Scientist: The target is a HicB family antitoxin of a type II toxin-antitoxin system, from a Chloroflexia bacterium: MATQRQSLSYYLDLSYPYTVVPDNGSFFVEFPDLPGCMTQVRSEGEIPQAAEEIRTLWIETEYEEGETIPEPMMYSEFSGKFVTRIPKSLHRDLVMAARGEGISLNAYVGHLLADRNAAAQVSARLDGLESQLSALSDQMRETAASERQTASVS

The starting minibinder is: QLRLPPFADLDPRAGPRVTWKGKRYFFYRRDGKLYARRLGGPAVEVDPSDLPEEVREALESFARFLERRR

Here is the predicted structure of the unmutated complex.
Amino acid sequence: MATQRQSLSYYLDLSYPYTVVPDNGSFFVEFPDLPGCMTQVRSEGEIPQAAEEIRTLWIETEYEEGETIPEPMMYSEFSGKFVTRIPKSLHRDLVMAARGEGISLNAYVGHLLADRNAAAQVSARLDGLESQLSALSDQMRETAASERQTASVS
Amino acid sequence: QLRLPPFADLDPRAGPRVTWKGKRYFFYRRDGKLYARRLGGPAVEVDPSDLPEEVREALESFARFLERRR
């Protein structure tokens, strides 16, 4: 079981989203990224203060108990930047290909990632989409999953 | 109608925010004990026999809501 490596104030300063569910004259407030962090109030006007209070209390309580505090999933996941390590030969190939097309390495890799991600999403949707469609079964291009090793940028 | 034991089935990290003794508390269960806590204050173990009806009803309503989510 993992231990947290950050200070209490680090977690208190993060932005955690919450949801509100009206029910029988009450409002239930829940933080999806903080398991079990929820409360209820009777007045809609109380929601912002109650959300802040319950979040703070939940974080303080779990921190004092030495429990793991998850970070908000949306907080750091969508900057558009990340670091990856790829084989030297792949790095060289990507540089040369980008240069051959007259665009930056970042642009070239971005296009590859977008293309492959779209292919992966199509594969995932095939579960619900028709292969009743005629022509697909035999002639299927088994390429979507095998293209996933296209890594990222440095 | 749904009838739950007092506080026995509350999620140990969740609980209602309720006015108790003139102040707003968060009630939760940890290690089989019931606690109340306010922002900036310590956790205080609560004797279930000391809870007024309003607090008990809020805890039961919260527990019932949790049951419906399953």
């Amino acid at each position: 079981m993992a231990t947290q490596r950050q200070s209490l104030s680090y977690y208190l300063d993060l932005s955690y989203p919450y949801t509100v569910v009206p029910d029988n004259g009450s409002f239930f407030v829940e933080f999806p990224d903080l398991p079990g962090c929820m409360t209820q109030v009777r007045s809609e006007g109380e929601i912002p203060q109650a959300a802040e209070e319950i979040r703070t209390l939940w974080i303080e309580t779990e921190y004092e108990e030495g429990e793991t505090i998850p970070e908000p999933m949306m907080y750091s996941e969508f900057s558009g930047k990340f670091v990856t390590r790829i084989p030297k030969s792949l790095h060289r190939d990507l540089v040369m290909a980008a240069r051959g097309e007259g665009i930056s390495l970042n642009a070239y890799v971005g296009h590859l990632l977008a293309d492959r991600n779209a292919a992966a999403q199509v594969s995932a949707r095939l579960d619900g989409l028709e292969s009743q469609l005629s022509a697909l079964s035999d002639q299927m291009r088994e390429t979507a999953a095998s293209e996933r090793q296209t890594a990222s940028v440095s | 109608q749904l009838r739950l034991p007092p506080f026995a089935d509350l999620d140990p990290r969740a609980g209602p925010r309720v006015t108790w003794k003139g102040k707003r508390y968060f009630f939760y269960r940890r290690d089989g004990k019931l606690y109340a806590r306010r922002l900036g204050g310590p956790a205080v173990e609560v004797d279930p026999s000391d809870l007024p009806e309003e607090v008990r009803e809020a805890l039961e309503s919260f527990a019932r809501f949790l049951e419906r989510r399953r």

Colleague: All the structures and outcomes we discuss come from computation, and none has been measured.

Scientist: What happens with F62L and F65L, in the binder's helix?

Colleague: The pair is predicted to be deleterious. Both aromatic rings give way to smaller aliphatic side chains, but neither design settles reliably on the target, so no contact explains the loss.

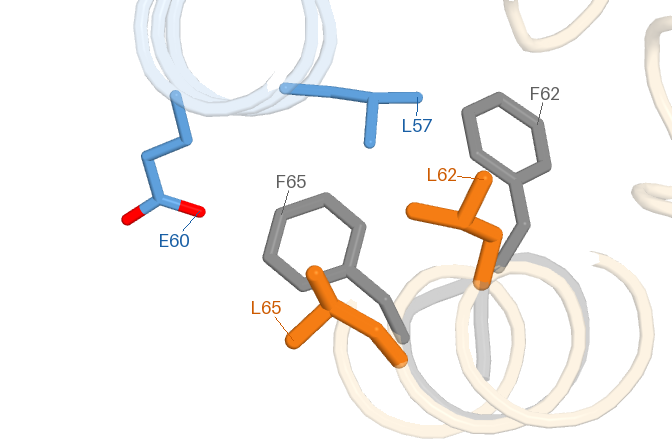
F62L and F65L near target L57 and E60, with old side chains gray, new ones orange and target residues blue. Dashes in these pictures mark polar contacts in a single prediction; the text counts only contacts that most of the models share.

Scientist: And F62H with F65W, at the same positions?

Colleague: That variant is expected to be a weaker binder than the starting design. Histidine adds polarity and tryptophan adds bulk, but the placement remains too uncertain to interpret.

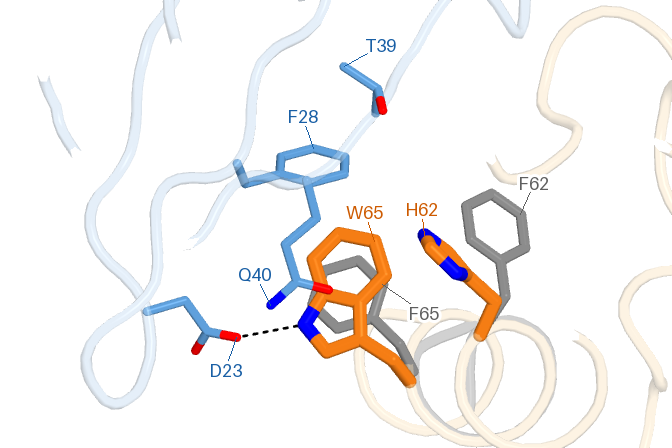
F65W and F62H with target D23, F28, T39 and Q40.

Scientist: How about L39F in a binder loop, with S61N and F65L in the helix?

Colleague: Together they are predicted to be deleterious. Without a dependable binding mode, I can't single out a cause.

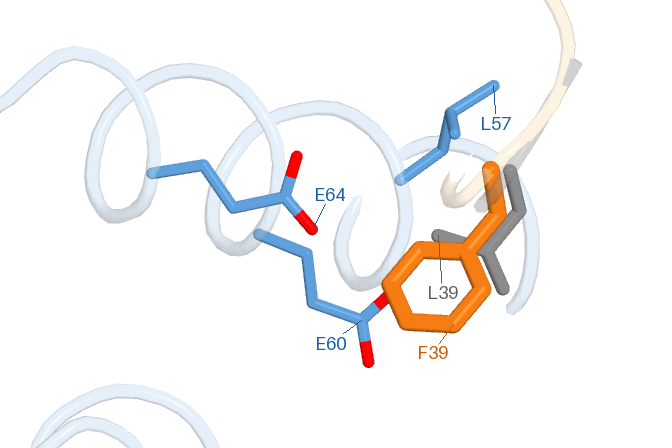
L39F with target L57, E60 and E64.

Scientist: What about R13P and P16Y, in the loop before the binder's first strand?

Colleague: They are predicted to be neutral. Relocating the rigid proline leaves the docking unresolved, and the starting design remains the incumbent.

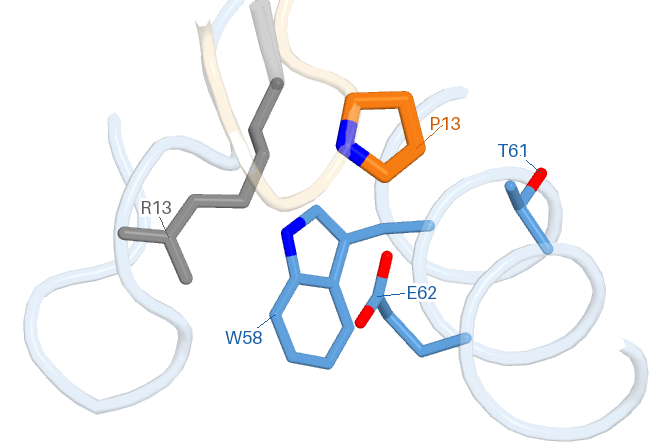
R13P with target W58, T61 and E62.

Scientist: What do R17L and F26M do, on the binder's first and second strands?

Colleague: This variant is expected to be a far stronger binder, and it becomes the incumbent. A well-defined complex now appears. Binder L17 makes a backbone hydrogen bond to target T39 and nestles against T39, A50, E53 and I54. Binder M26 lies on the target helix at I54, L57 and W58. Leucine and flexible methionine plausibly suit this largely hydrophobic surface, though their contributions can't be separated.

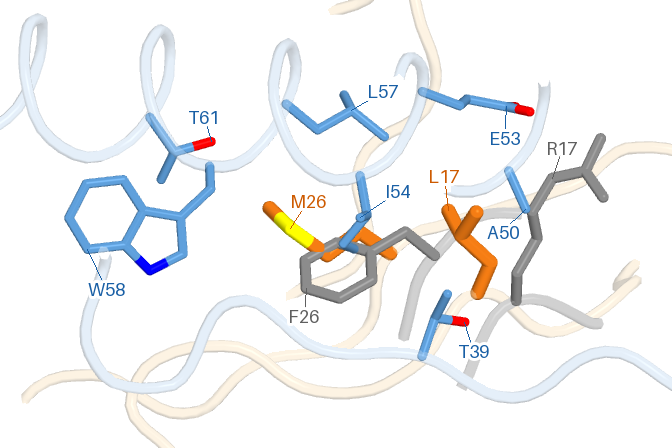
R17L and F26M with target T39, A50, E53, I54, L57, W58 and T61.

Scientist: How does Y28I fare, further along the second strand?

Colleague: It is predicted to be deleterious. The tyrosine rests on target T61, which isoleucine only grazes, so the ring's reach probably matters. Binder S61 gains a hydrogen bond to target Q40, but binder R30 loses its salt bridge to target E67, and binder L39 leaves target E53.

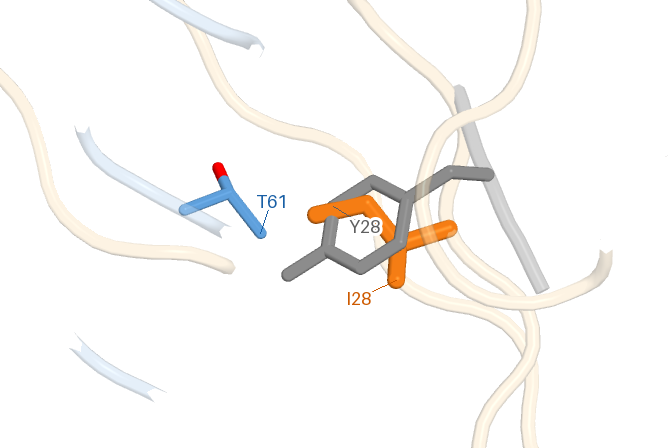
Y28I with target T61.

Scientist: And F65H alone, in the helix?

Colleague: The result is expected to be a weaker binder. Phenylalanine sits against target D23 and F28, whereas histidine meets V21 and F28, and binder A14 loses target W58. I infer that this patch on the target's strands prefers a nonpolar ring.

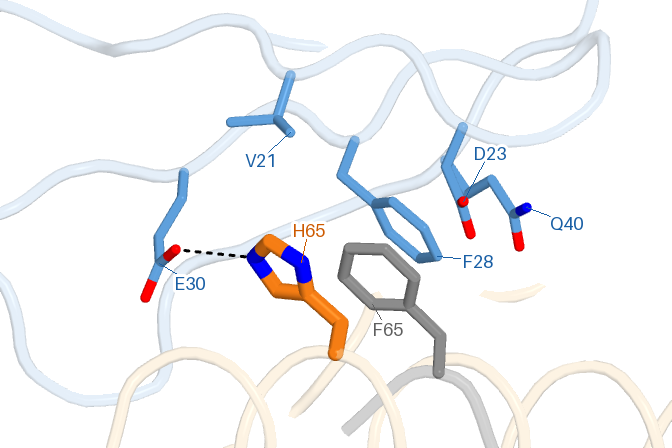
F65H with target V21, D23, F28, E30 and Q40.

Scientist: Suppose the binder gets A14T and P16V in the loop, plus M26T?

Colleague: That combination is predicted to be strongly deleterious, and the defined binding mode disappears. In the incumbent, A14 contacts target W58, P16 brushes target M38 and T39, and M26 covers target I54, L57 and W58. Short, polar threonine seems a poor substitute for that methionine, but the loop mutations could also be responsible.

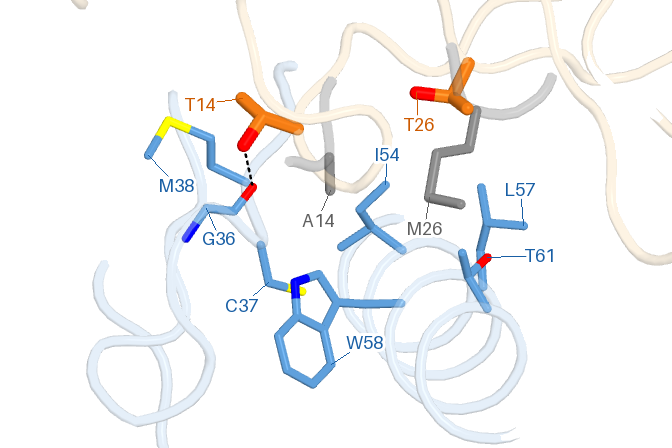
M26T and A14T with target G36, C37, M38, I54, L57, W58 and T61.

Scientist: Does the charge reversal E67R in the binder's helix matter?

Colleague: It is predicted to be neutral. Neither side chain engages the target consistently, so the incumbent stays.

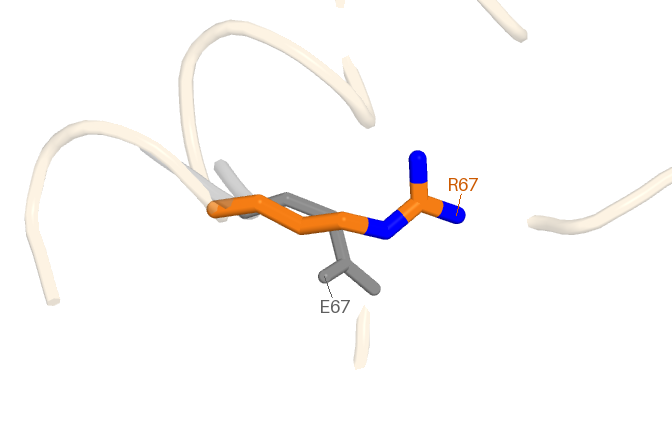
E67R, with no target residue close enough to draw.

Scientist: What about G15K, just ahead of the first strand?

Colleague: G15K is predicted to be beneficial and is carried forward. Glycine only skims target M38 and I54. Lysine lies along target W58, forms a salt bridge with target E62, and hydrogen-bonds backbone to backbone with target G36. Its long hydrocarbon stem and charged tip seem well matched to a ring beside an acid. Binder P16 also gains target M38, and binder R24 pairs with target E46, although binder A14 loses target W58 and binder L39 loses target E53 and L57.

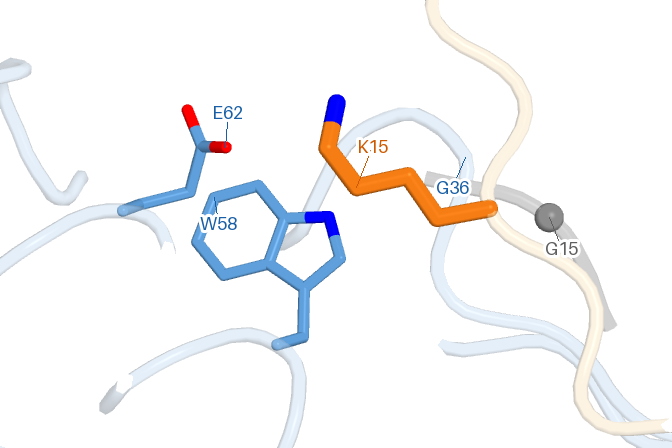
G15K with target G36, W58 and E62.

Scientist: And R13G, in the same loop?

Colleague: The prediction is neutral, so it isn't kept. Arginine and glycine both make only glancing contact with target P35 and G36, suggesting that this side chain contributes little. Binder A14 picks up target M38 without apparent benefit.

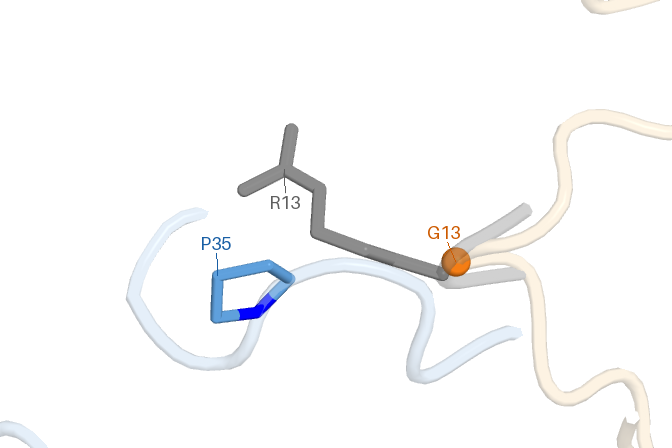
R13G with target P35.

Scientist: What if R13G comes with D31N in another loop and F62H in the helix?

Colleague: Then we expect a stronger binder, and all three mutations enter the incumbent. Histidine keeps the phenylalanine's contacts with target F28, M38, T39 and Q40, and adds a hydrogen bond to the Q40 backbone. Binder L39 regains target L57, and binder F65 reaches target M38. Position 13 stays peripheral and position 31 has no lasting contact, so histidine is a plausible contributor, but it isn't isolated here.

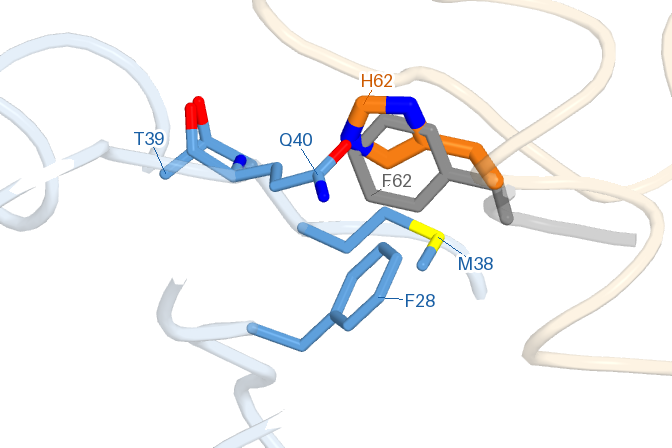
F62H with target F28, M38, T39 and Q40.

Scientist: Next, K15R in the loop, R30Y on the second strand and H62F in the helix?

Colleague: This set is predicted to be deleterious. Binder R15 retains the lysine's contacts and adds a salt bridge to target E65. However, binder Y30, though still against target E65, cannot replace arginine's salt bridge to target E67, and binder F62 lacks the hydrogen bond to target Q40. Binder P16 gains target M38 as F65 loses it, and L39 slips off target L57. The losses may outweigh the gains, but no single mutation can be blamed.

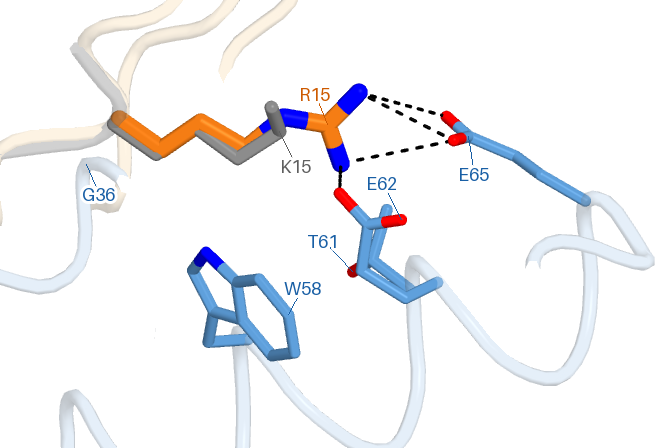
K15R with target G36, W58, T61, E62 and E65.

Scientist: How does the small loop mutation A14G do?

Colleague: It is expected to give a weaker binder. Alanine lightly touches target G36 and M38, and glycine keeps only G36. So faint a contact hardly explains the result, and extra loop flexibility may be part of the cost.

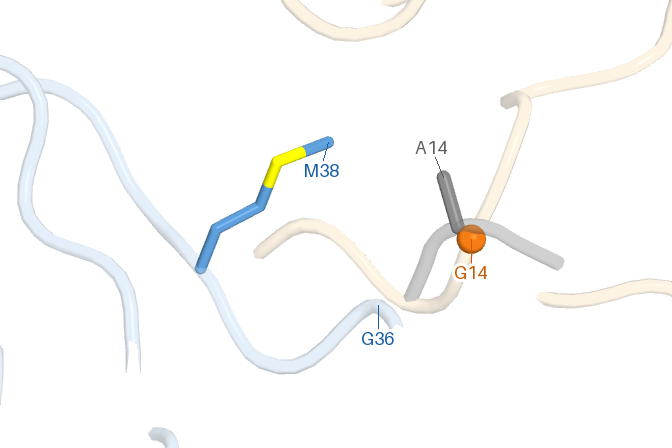
A14G with target G36 and M38.

Scientist: And A14G together with P48L, in a different binder loop?

Colleague: That too is predicted to be deleterious. The light touch on target M38 goes again, and position 48 stays out of the interface with either residue. A14G alone could account for the decline.

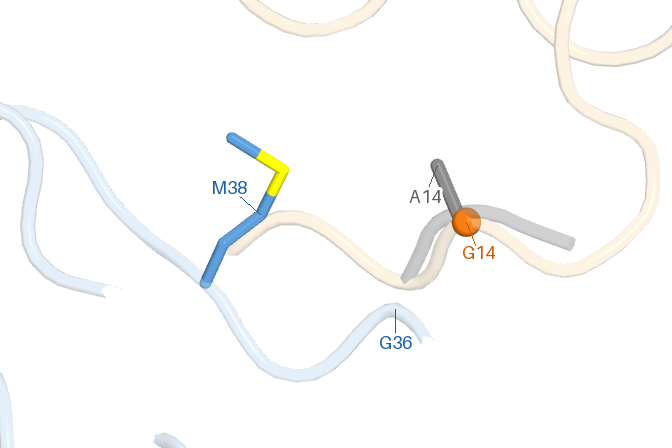
A14G, from the variant with P48L, beside target G36 and M38.

Scientist: What about L17R and R24Y on the strands, with L66V in the helix?

Colleague: A weaker binder is expected. Binder R17 keeps the backbone hydrogen bonds to target M38 and T39, and adds a further bond to T39 and a salt bridge to target E53. But binder R24 had salt bridges to target E46 and E53, residues that tyrosine scarcely reaches. Binder V66 still meets target M38, while F65 loses it, and binder Y28 gains a hydrogen bond to target E65. My inference is that positive charge serves better at 24 than at 17, though the mutations are confounded.

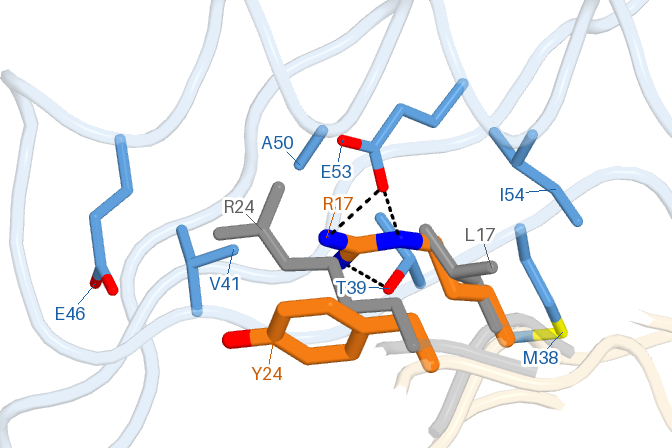
L17R and R24Y with target M38, T39, E46, A50, E53 and I54.

Scientist: And P16L in the loop with R24N on the second strand?

Colleague: The pair is predicted to be severely deleterious. Asparagine hydrogen-bonds to target E53, but gives up arginine's salt bridges and its contact with target A50. Leucine sits more firmly on target M38 than proline does, and binder K15 gains a backbone bond there. Meanwhile, binder M26 loses target W58, and binder H62 loses target T39 and the bond to Q40. Both the missing charge and a loop reshaped without proline could contribute.

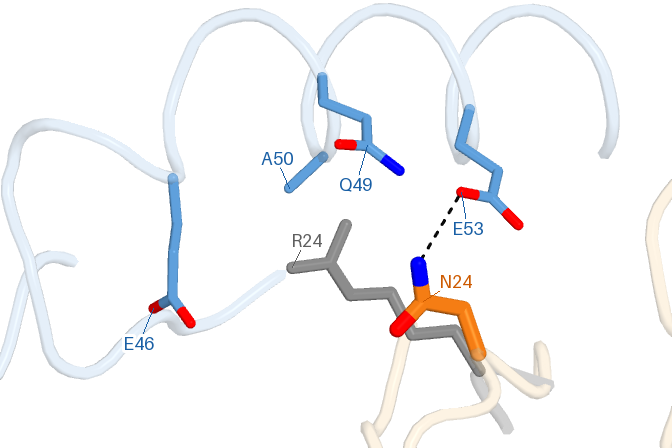
R24N with target E46, Q49, A50 and E53.

Scientist: How about R30K on the second strand with H62S in the helix?

Colleague: They are predicted to be neutral, and the incumbent stands. Lysine moves the salt bridge from target E67 to E65. Serine keeps only target M38, dropping the hydrogen bond to Q40, and binder R68 loses its salt bridge to target D23. The contacts don't explain this tolerance, but they caution against calling the histidine essential.

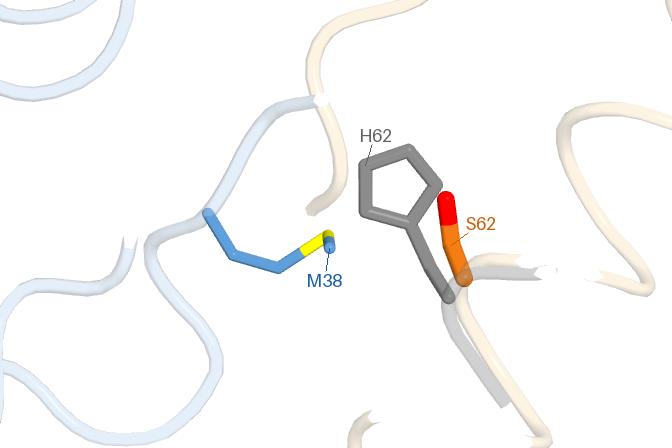
H62S with target M38.

Scientist: What do R37N on the third strand and R69K in the helix do?

Colleague: This variant is expected to be a weaker binder. Binder N37 preserves the contact with target L57 and the hydrogen bond to T61, but loses the salt bridge to E64. Binder K69 still pairs with target E30, so the lost charge at 37 is the likelier cause, though it isn't tested alone.

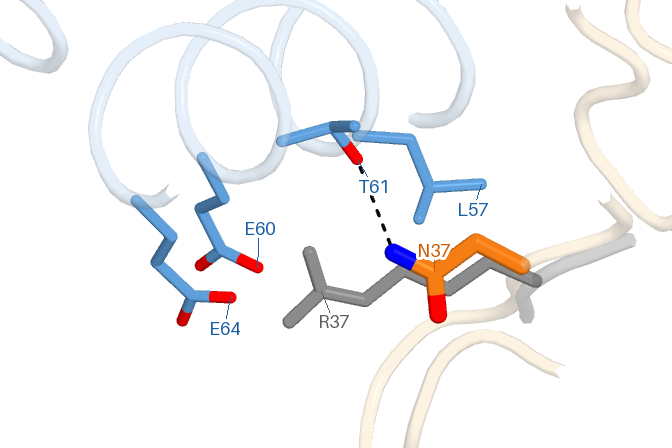
R37N with target L57, E60, T61 and E64.

Scientist: Which design comes out best overall?

Colleague: The incumbent carrying R13G, G15K, R17L, F26M, D31N and F62H. It has a confidently modelled interface and is expected to be a far stronger binder than the start: QLRLPPFADLDPGAKPLVTWKGKRYMFYRRNGKLYARRLGGPAVEVDPSDLPEEVREALESHARFLERRR

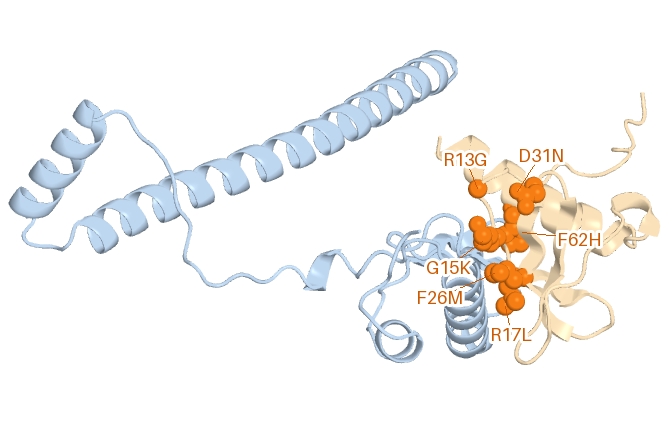
The final complex, with the target pale blue, the binder pale orange and side chains that differ from the start as orange spheres.

Scientist: So what does this target want from a binder?

Colleague: The predictions favor a hydrophobic center bordered by positive charges. Binder L17 and M26 cover the target helix between A50 and W58, with Y28 on target T61 and L39 on target L57. Backbone hydrogen bonds tie binder 15 and 17 to target G36, M38 and T39. Against the target's strands, they favor phenylalanine at binder 65, while at 62 histidine fits and serine may also serve.

Around that center, long basic side chains meet the target's acids: binder K15 with E62, R24 with E46 and E53, R30 with E67, and R37 with E64. Binder R68 and R69 also reach target D23 and E30, though the R68 pairing appears dispensable.

The predictions disfavor isoleucine at binder 28, histidine at 65 and glycine at 14. On the evidence of combined mutations, also avoid uncharged residues at 24, 30 and 37, threonine at 26, and replacing P16. Added charge seems useful only where it has a partner and leaves the existing contacts largely intact.